# Binding an exposed chain end on a GNAT acetyltransferase

The site on this GNAT-family N-acetyltransferase from Latilactobacillus posed a problem of mixed chemistry. Its N-terminal segment and the neighbouring strands, loops and helix set greasy side chains among amides, hydroxyls and charges. A binder had to cover the former without stripping the latter of water and leaving them unpartnered.

Target sequence: MFIETANLTDIGALTTLYQALTTEMHAFQPTNYQEKSSPDFFTWKMMVEDKRQTVYITRNQDQITSFCHVTTAQTSPSNLFISHQFAYVTALYVHPDYRRQGLATVLLVQARTWQSKKQLAFLELTVLGNNQSALQLYQKLGFVTQNQTLRQI

Starting antibody Fv: VH: EVQLLESGGGLVQPGGSLRLSCAASGFTFSKYFMSWVRQAPGKGLEWVSSISRSGDVTYYADSVKGRFTISRDNSKNTLYLQMNSLRAEDTAVYYCARDVPDGGSIYYYFDVWGQGTTVTVSS VL: QAVLTQPASLSASPGASASLTCTLRSGISVGDSYIYWYQQKPGSPPQYLLRYKSDSNKQQGSGVPSRFSGSKDASANAGILLISGLQSEDEADYYCMIWHDMGMVFGGGTKLTVL

The predicted pose of the binder on its target:
Amino acid sequence: MFIETANLTDIGALTTLYQALTTEMHAFQPTNYQEKSSPDFFTWKMMVEDKRQTVYITRNQDQITSFCHVTTAQTSPSNLFISHQFAYVTALYVHPDYRRQGLATVLLVQARTWQSKKQLAFLELTVLGNNQSALQLYQKLGFVTQNQTLRQI
Amino acid sequence: EVQLLESGGGLVQPGGSLRLSCAASGFTFSKYFMSWVRQAPGKGLEWVSSISRSGDVTYYADSVKGRFTISRDNSKNTLYLQMNSLRAEDTAVYYCARDVPDGGSIYYYFDVWGQGTTVTVSS
Amino acid sequence: QAVLTQPASLSASPGASASLTCTLRSGISVGDSYIYWYQQKPGSPPQYLLRYKSDSNKQQGSGVPSRFSGSKDASANAGILLISGLQSEDEADYYCMIWHDMGMVFGGGTKLTVL
Repeated sequence: MFIETANLTDIGALTTLYQALTTEMHAFQPTNYQEKSSPDFFTWKMMVEDKRQTVYITRNQDQITSFCHVTTAQTSPSNLFISHQFAYVTALYVHPDYRRQGLATVLLVQARTWQSKKQLAFLELTVLGNNQSALQLYQKLGFVTQNQTLRQI
Repeated sequence: EVQLLESGGGLVQPGGSLRLSCAASGFTFSKYFMSWVRQAPGKGLEWVSSISRSGDVTYYADSVKGRFTISRDNSKNTLYLQMNSLRAEDTAVYYCARDVPDGGSIYYYFDVWGQGTTVTVSS
Repeated sequence: QAVLTQPASLSASPGASASLTCTLRSGISVGDSYIYWYQQKPGSPPQYLLRYKSDSNKQQGSGVPSRFSGSKDASANAGILLISGLQSEDEADYYCMIWHDMGMVFGGGTKLTVL
């Protein structure tokens, strides 16, 4: 299965997929996420065109079947931390009809390739605490938990 | 009419380099993934490399990783294969191919092939 | 062990049927596989024939006669290209292909002779 970078003509389809992603995130954590939300056109344009970030997609003919946004990030400037520039996956979504075919895996492998090509220190992402299936996938791919955020109810 | 025409094949010594070109016509080149597929004399087909429509994403068979570089120039409708550190087992006819999605899967197949260009790696 | 194994040659009579097998390596299930078939005549590049996953999920190449069809033999872990009503122009090399890992893998090819 082939991956490519998104272009400006893909923004409409990507908006629909991103809205599906945020609806699923809302279902996991209703108090934290708006549903059916997406970046505006200017934000998409930056995600697609800025050299410090990219949007990888998979496609079946005219349909975008999955996407991954990866960006360059910087460790907090505090003296407490060793400074790194690193790759961060802000969003990853597979259309429900195309799940269990390895699309998330190939997108994350491509994000790792992008991280290496940009000479960034590591690849990082955040998973929702109650999304166990996503956590299992990331662990299988070699991700190791760095931090946990705990909220008192 | 969709056509692919390879060029740049020839005789080269082991350890040498060669650059193949594939001229595309009759279709909007920038809308397609492209591939190189090779065939050693009297042998079967072997996928070598593929490249995304923009050229930003590339794929290589393990047998050629680190030695071959696929690229494209969409303004010239041309696909390239830079072959370095050539070995005797790289001797083959090299085909340029256009990749299309099959519509019933997440996979692609080769719908249009060039006539091929011959690379011979010999002392 | 090769990922895909095809017999080197097969002969059949005009008007008969030929069944060309493509056996997948142990550990790769034919049931999960999308199997692509190509024809190559002497002195020519390959041409796409068809893809078979299941009877409800298959694709015929443009202009490819319906006498070419795909199937699977699960007990042999093999894809099958069936050519019925053999004609002399069907004499060619036939290759199967699957997507495996991050790329494409071809079988070694079968030379079909029509006697």

The structures here were predicted, and every change in binding was computed from them rather than measured. HC and LC mark the antibody's heavy and light chains, and numbering runs sequentially along each chain. Each variant was built on the best design so far, called the reference.

## The HC loops and the target's polar turn

The first variant combined HC R53→K, G103→L and S105→Y. HC R53 had formed a salt bridge with target E4, close to the like charge of target R59. In CDR-H3, HC G103 had grazed target N60 and Q61, and HC S105 target N60. Given these swaps, predicted binding dropped sharply. No reliable complex emerged, so a disturbed salt bridge could not be distinguished from crowding by the larger side chains.

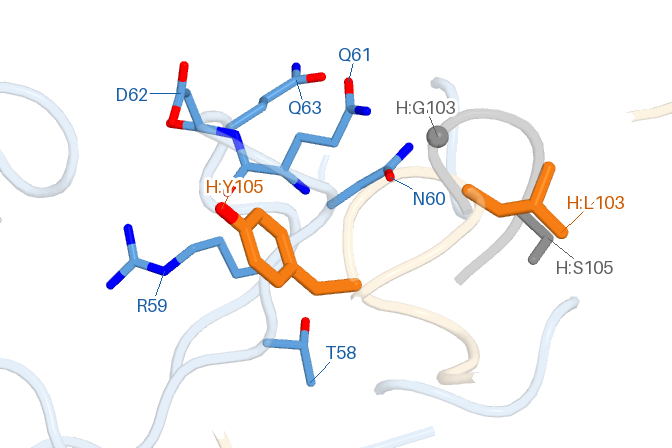
HC S105→Y and G103→L are laid onto the earlier design's pose beside target T58 through Q63, with old side chains gray, new ones orange and target residues blue. Dashes in these pictures mark polar contacts in a single prediction; the discussion ignores those that don't recur across predictions.

The next variant paired HC I106→H with Y108→L in CDR-H3. The isoleucine had rested against target M1, Y98 and Q101, and the tyrosine against target F2. This variant was predicted to bind more tightly and became the reference. HC H106 lay among target M1, N60, T65, Y98 and L103, hydrogen-bonding to target T65 and, backbone to backbone, to target F2. HC L108 still met target F2, although HC S50, Y59 and D99 no longer did. Histidine, a flat ring with polar nitrogens, plausibly suited this partly polar niche, but neither swap was tested alone.

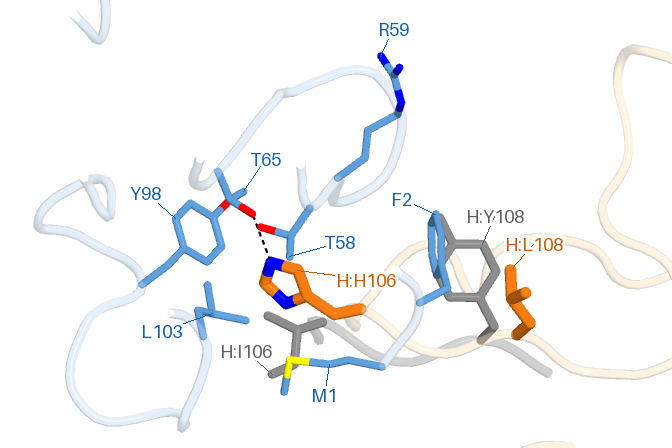
HC I106→H and Y108→L appear with target M1, F2, T65, Y98 and L103.

HC S105→T altered a serine that had only brushed target R59 and N60. Under this swap, the modelled interaction was favoured, and the threonine was carried forward. The backbones of HC T105 and G104 now hydrogen-bonded to target N60. Threonine's branched side chain may have steadied the loop in a shape that offered its backbone to the target.

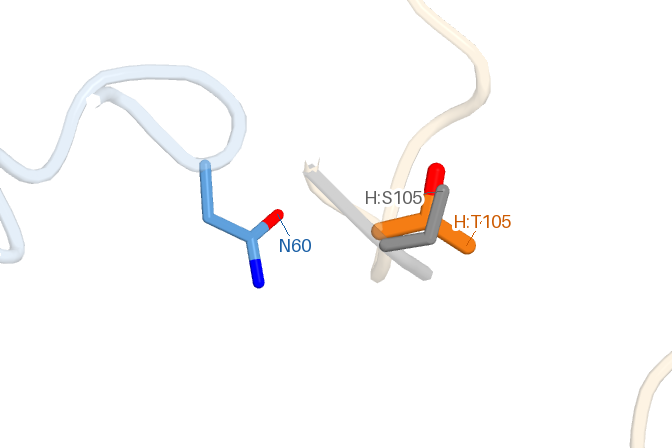
HC S105→T is shown beside target N60.

## Around the target's N-terminal segment

LC M104→L replaced a CDR-L3 methionine that had no lasting target contact in the reference. With this swap, computed binding weakened greatly. The leucine reached target F2, as did HC S50 and Y59, and HC F33 met target I3, but HC H106 lost its backbone bond to target F2. These contacts did not readily explain so large a loss.

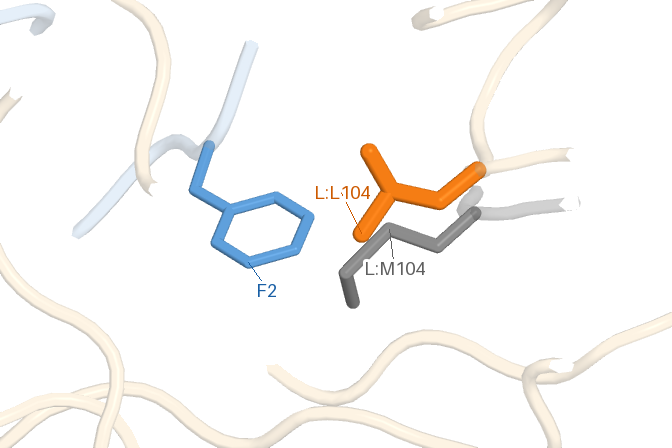
LC M104→L is shown beside target F2.

HC G103→L came with HC L108→M. The glycine had skimmed target N60 and Q61, while the leucine had pressed against target F2. Given the pair, predicted binding fell. HC L103 leaned on target Q61, but HC M108 made no stable contact. HC W47, S50 and Y59 closed on target F2, while HC H106 lost its backbone bond and HC V57 left target I3. Flexible methionine may have filled the space less well, though the swaps' effects were inseparable.

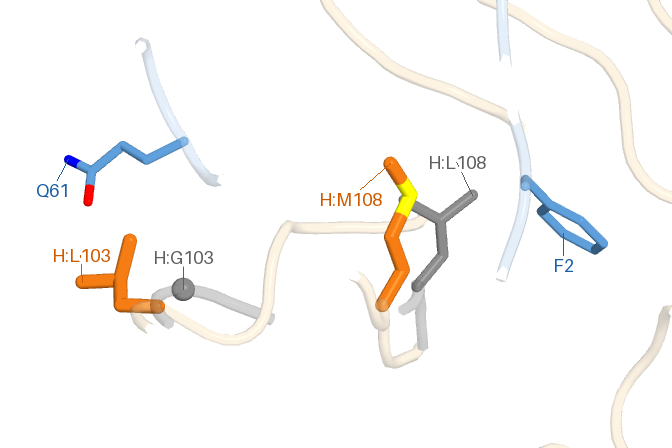
HC G103→L and L108→M appear with target F2 and Q61.

Another variant joined HC D56→Y to G103→E. The CDR-H2 aspartate had touched and hydrogen-bonded to target T5, and the glycine had again lain at the edge of target N60 and Q61. The variant was expected to bind less tightly than the reference. HC Y56 kept the contact with target T5 but not the hydrogen bond, and HC E103 met target Q61. The lost bond was one plausible cost.

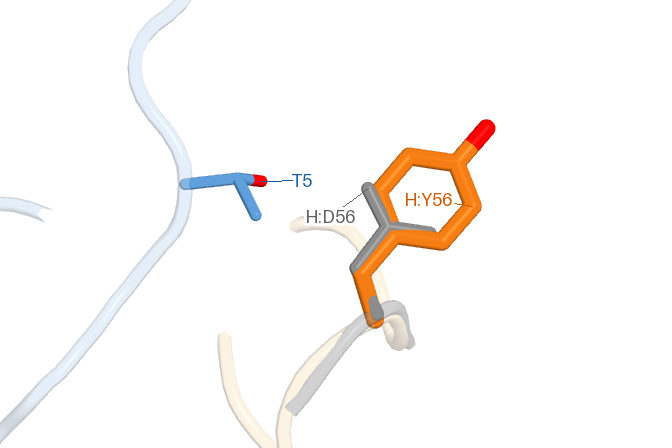
HC D56→Y is shown beside target T5.

## CDR-H3, CDR-L3 and the neighbouring helix

HC G103→S, H106→P and F110→M were made together. The glycine had lightly touched target N60 and Q61, the histidine had occupied the niche by target T65, and the phenylalanine had made no persistent contact. In the model, interaction was strongly disfavoured, and the binding geometry was uncertain. Proline lacks both a backbone NH and a polar ring, so it may have undone the histidine's bonds, though the other swaps could also have reshaped the loop.

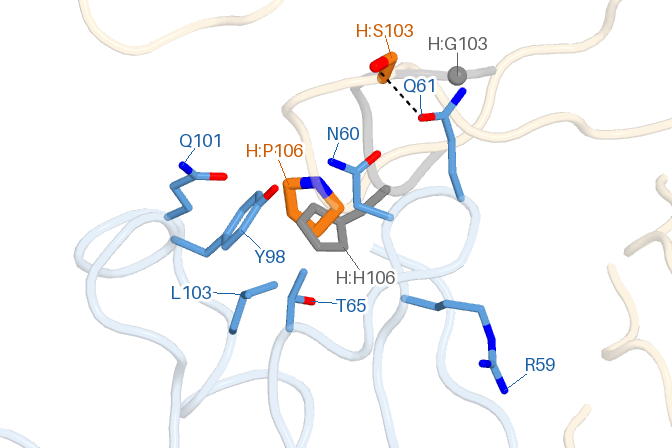
HC H106→P and G103→S appear with target N60, Q61, T65 and Y98.

LC M102→N changed a methionine that had lain against V106 on the target's helix. With asparagine, predicted binding weakened. The new side chain only grazed target V106 and V109, suggesting that a short polar amide covered these valines poorly.

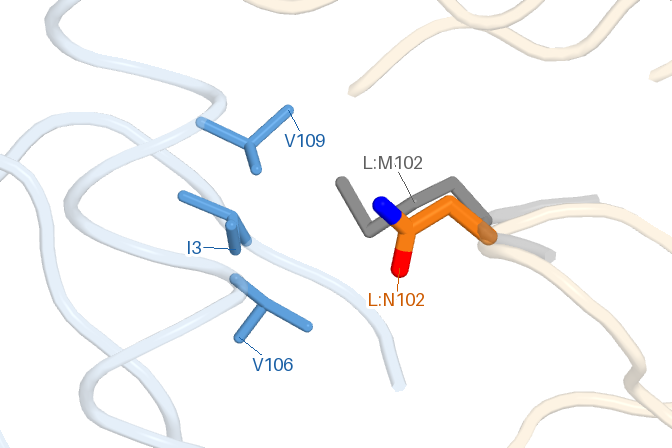
LC M102→N appears with target I3, V106 and V109.

HC H106→V exchanged only the histidine that had bonded to target T65 and the backbone of target F2. Given valine, computed binding dropped steeply. Contacts with target M1, T65, Y98 and L103 remained, and other HC residues gained packing on target F2 and I3, but the histidine's hydrogen bonds and its contact with target N60 vanished. The niche apparently rewarded reach and polarity beyond simple hydrophobic filling.

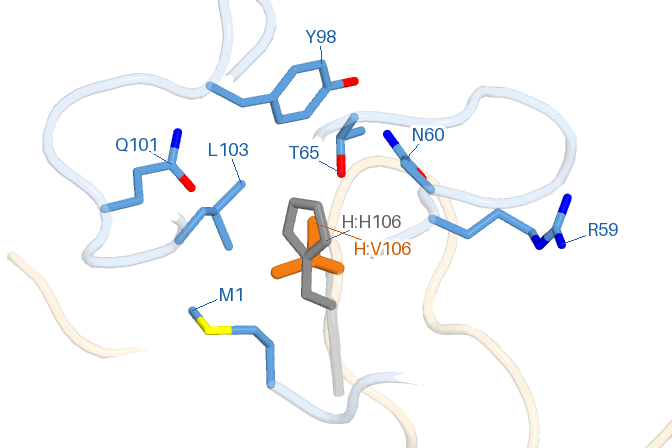
HC H106→V appears with target M1, N60, T65, Y98 and L103.

## The surfaces facing target M1 to E4

HC V57→F enlarged a CDR-H2 valine that had nestled against target I3, E4 and Y56. This variant was predicted to bind far less tightly than the reference. It could not be placed reliably on the target, perhaps because the ring was too large for the space.

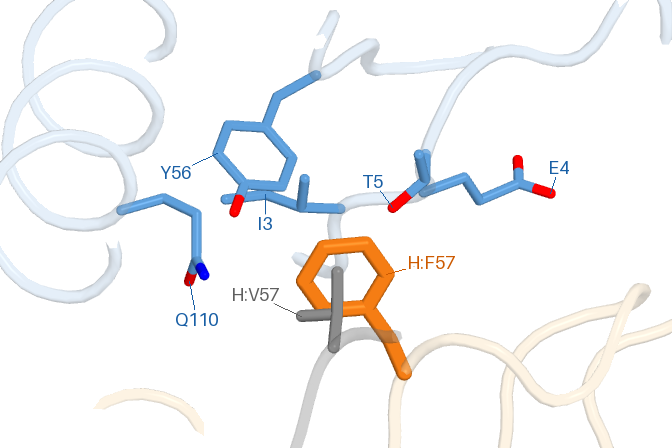
HC V57→F appears with target I3, E4, T5 and Y56.

HC H106→R and Y107→F were combined with LC W99→G. Each old residue had touched target M1, with the histidine also bonding to target T65 and F2. Under these swaps, the modelled interaction was heavily disfavoured, leaving no trustworthy contacts to inspect. Removing the tryptophan ring might have opened a cavity, and arginine might have fitted the niche badly.

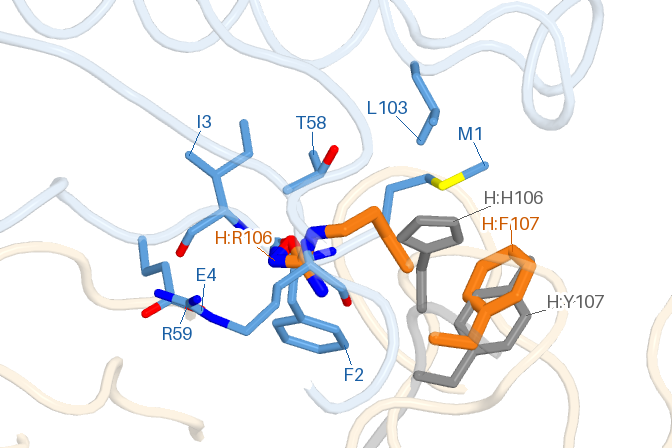
HC H106→R and Y107→F appear with target M1, F2, T58, R59 and L103.

HC F33→P accompanied HC Y59→F. The CDR-H1 phenylalanine had covered target F2 and E4, while the tyrosine had hydrogen-bonded to the backbone of target I3. With both swaps, predicted binding weakened severely, and no convincing arrangement was found. Losing the aromatic surface, the hydroxyl or both could have been responsible.

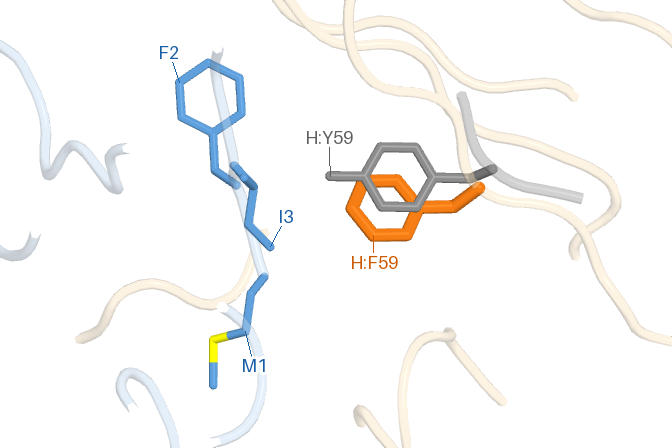
HC Y59→F appears with target M1, F2 and I3.

HC V57→Y was paired with HC T105→S. The valine had contacted target I3, E4 and Y56, and the threonine's backbone had bonded to target N60. Given these changes, computed binding fell sharply, and the complex was poorly defined. The serine reversed an earlier gain, while tyrosine, like phenylalanine before it, may have crowded HC position 57.

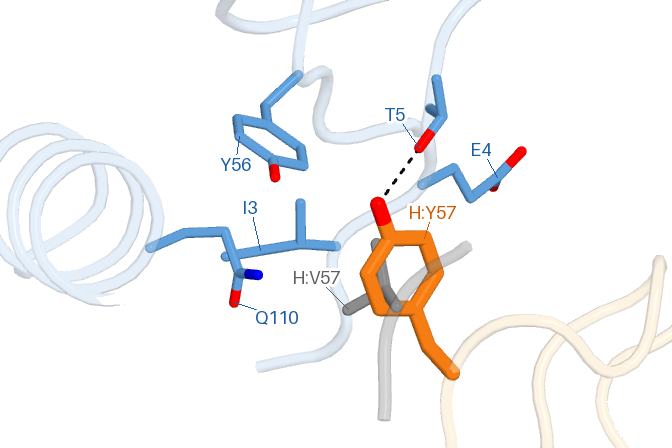
HC V57→Y appears with target I3, E4, T5 and Y56.

HC D99→L was joined by LC W99→Y and M104→L. The tryptophan had touched target M1, whereas neither the aspartate nor the methionine had held a steady contact. This variant was predicted to bind more tightly and became the reference. The new side chains all met target F2, as did HC W47 and S50. LC Y99 also touched target M1, and HC F33 gained target I3, although HC H106 lost its backbone bond. A more complete, uncharged pocket around target F2 probably helped. Because LC M104→L had fared badly alone, its effect appeared to be altered or outweighed by the accompanying swaps.

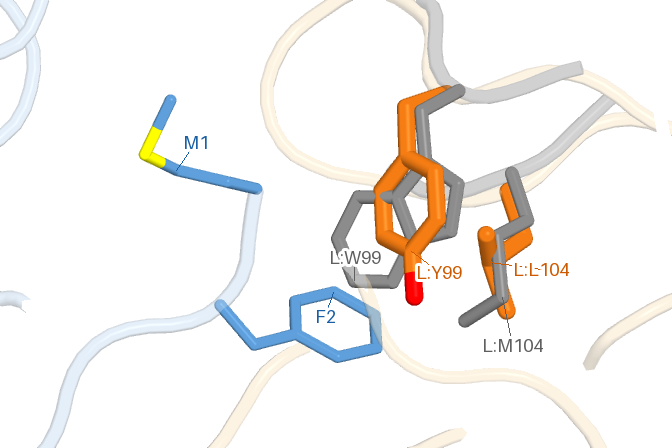
LC W99→Y and M104→L appear with target M1 and F2.

## The interface as a whole

The best design carried HC D99→L, S105→T, I106→H and Y108→L, with LC W99→Y and M104→L. Its interface was modelled with confidence, and its predicted binding was far better than that of the starting antibody.

Final sequence: VH: EVQLLESGGGLVQPGGSLRLSCAASGFTFSKYFMSWVRQAPGKGLEWVSSISRSGDVTYYADSVKGRFTISRDNSKNTLYLQMNSLRAEDTAVYYCARLVPDGGTHYLYFDVWGQGTTVTVSS VL: QAVLTQPASLSASPGASASLTCTLRSGISVGDSYIYWYQQKPGSPPQYLLRYKSDSNKQQGSGVPSRFSGSKDASANAGILLISGLQSEDEADYYCMIYHDMGLVFGGGTKLTVL

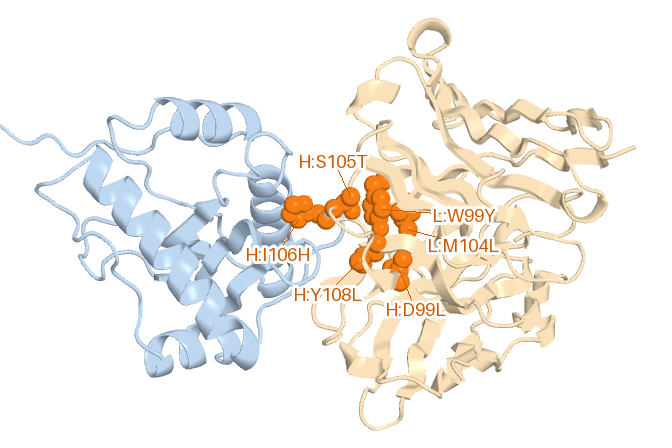
The whole final complex shows the target in pale blue, the binder in pale orange and side chains that differ from the start as orange spheres.

The predictions favoured enclosing target M1 and F2 with aromatic and aliphatic side chains: HC F33, W47, Y59, L99, Y107 and L108, with LC Y99 and L104. Beside that pocket, they favoured histidine at HC 106 to bond with target T65, threonine at HC 105 in the loop facing target N60, and a long nonpolar side chain at LC 102 against the helix valines. The best design also kept polar partners for target E4, T5 and the I3 backbone, supplied by HC R53, S54, D56 and Y59.

The predictions argued against aromatic bulk at HC 57, valine at HC 106 and a short amide at LC 102. Replacing HC G103 never accompanied a gain, though it was never tested alone. Around target F2, they favoured choosing pocket residues as a set, since added contacts alone did not ensure better computed binding.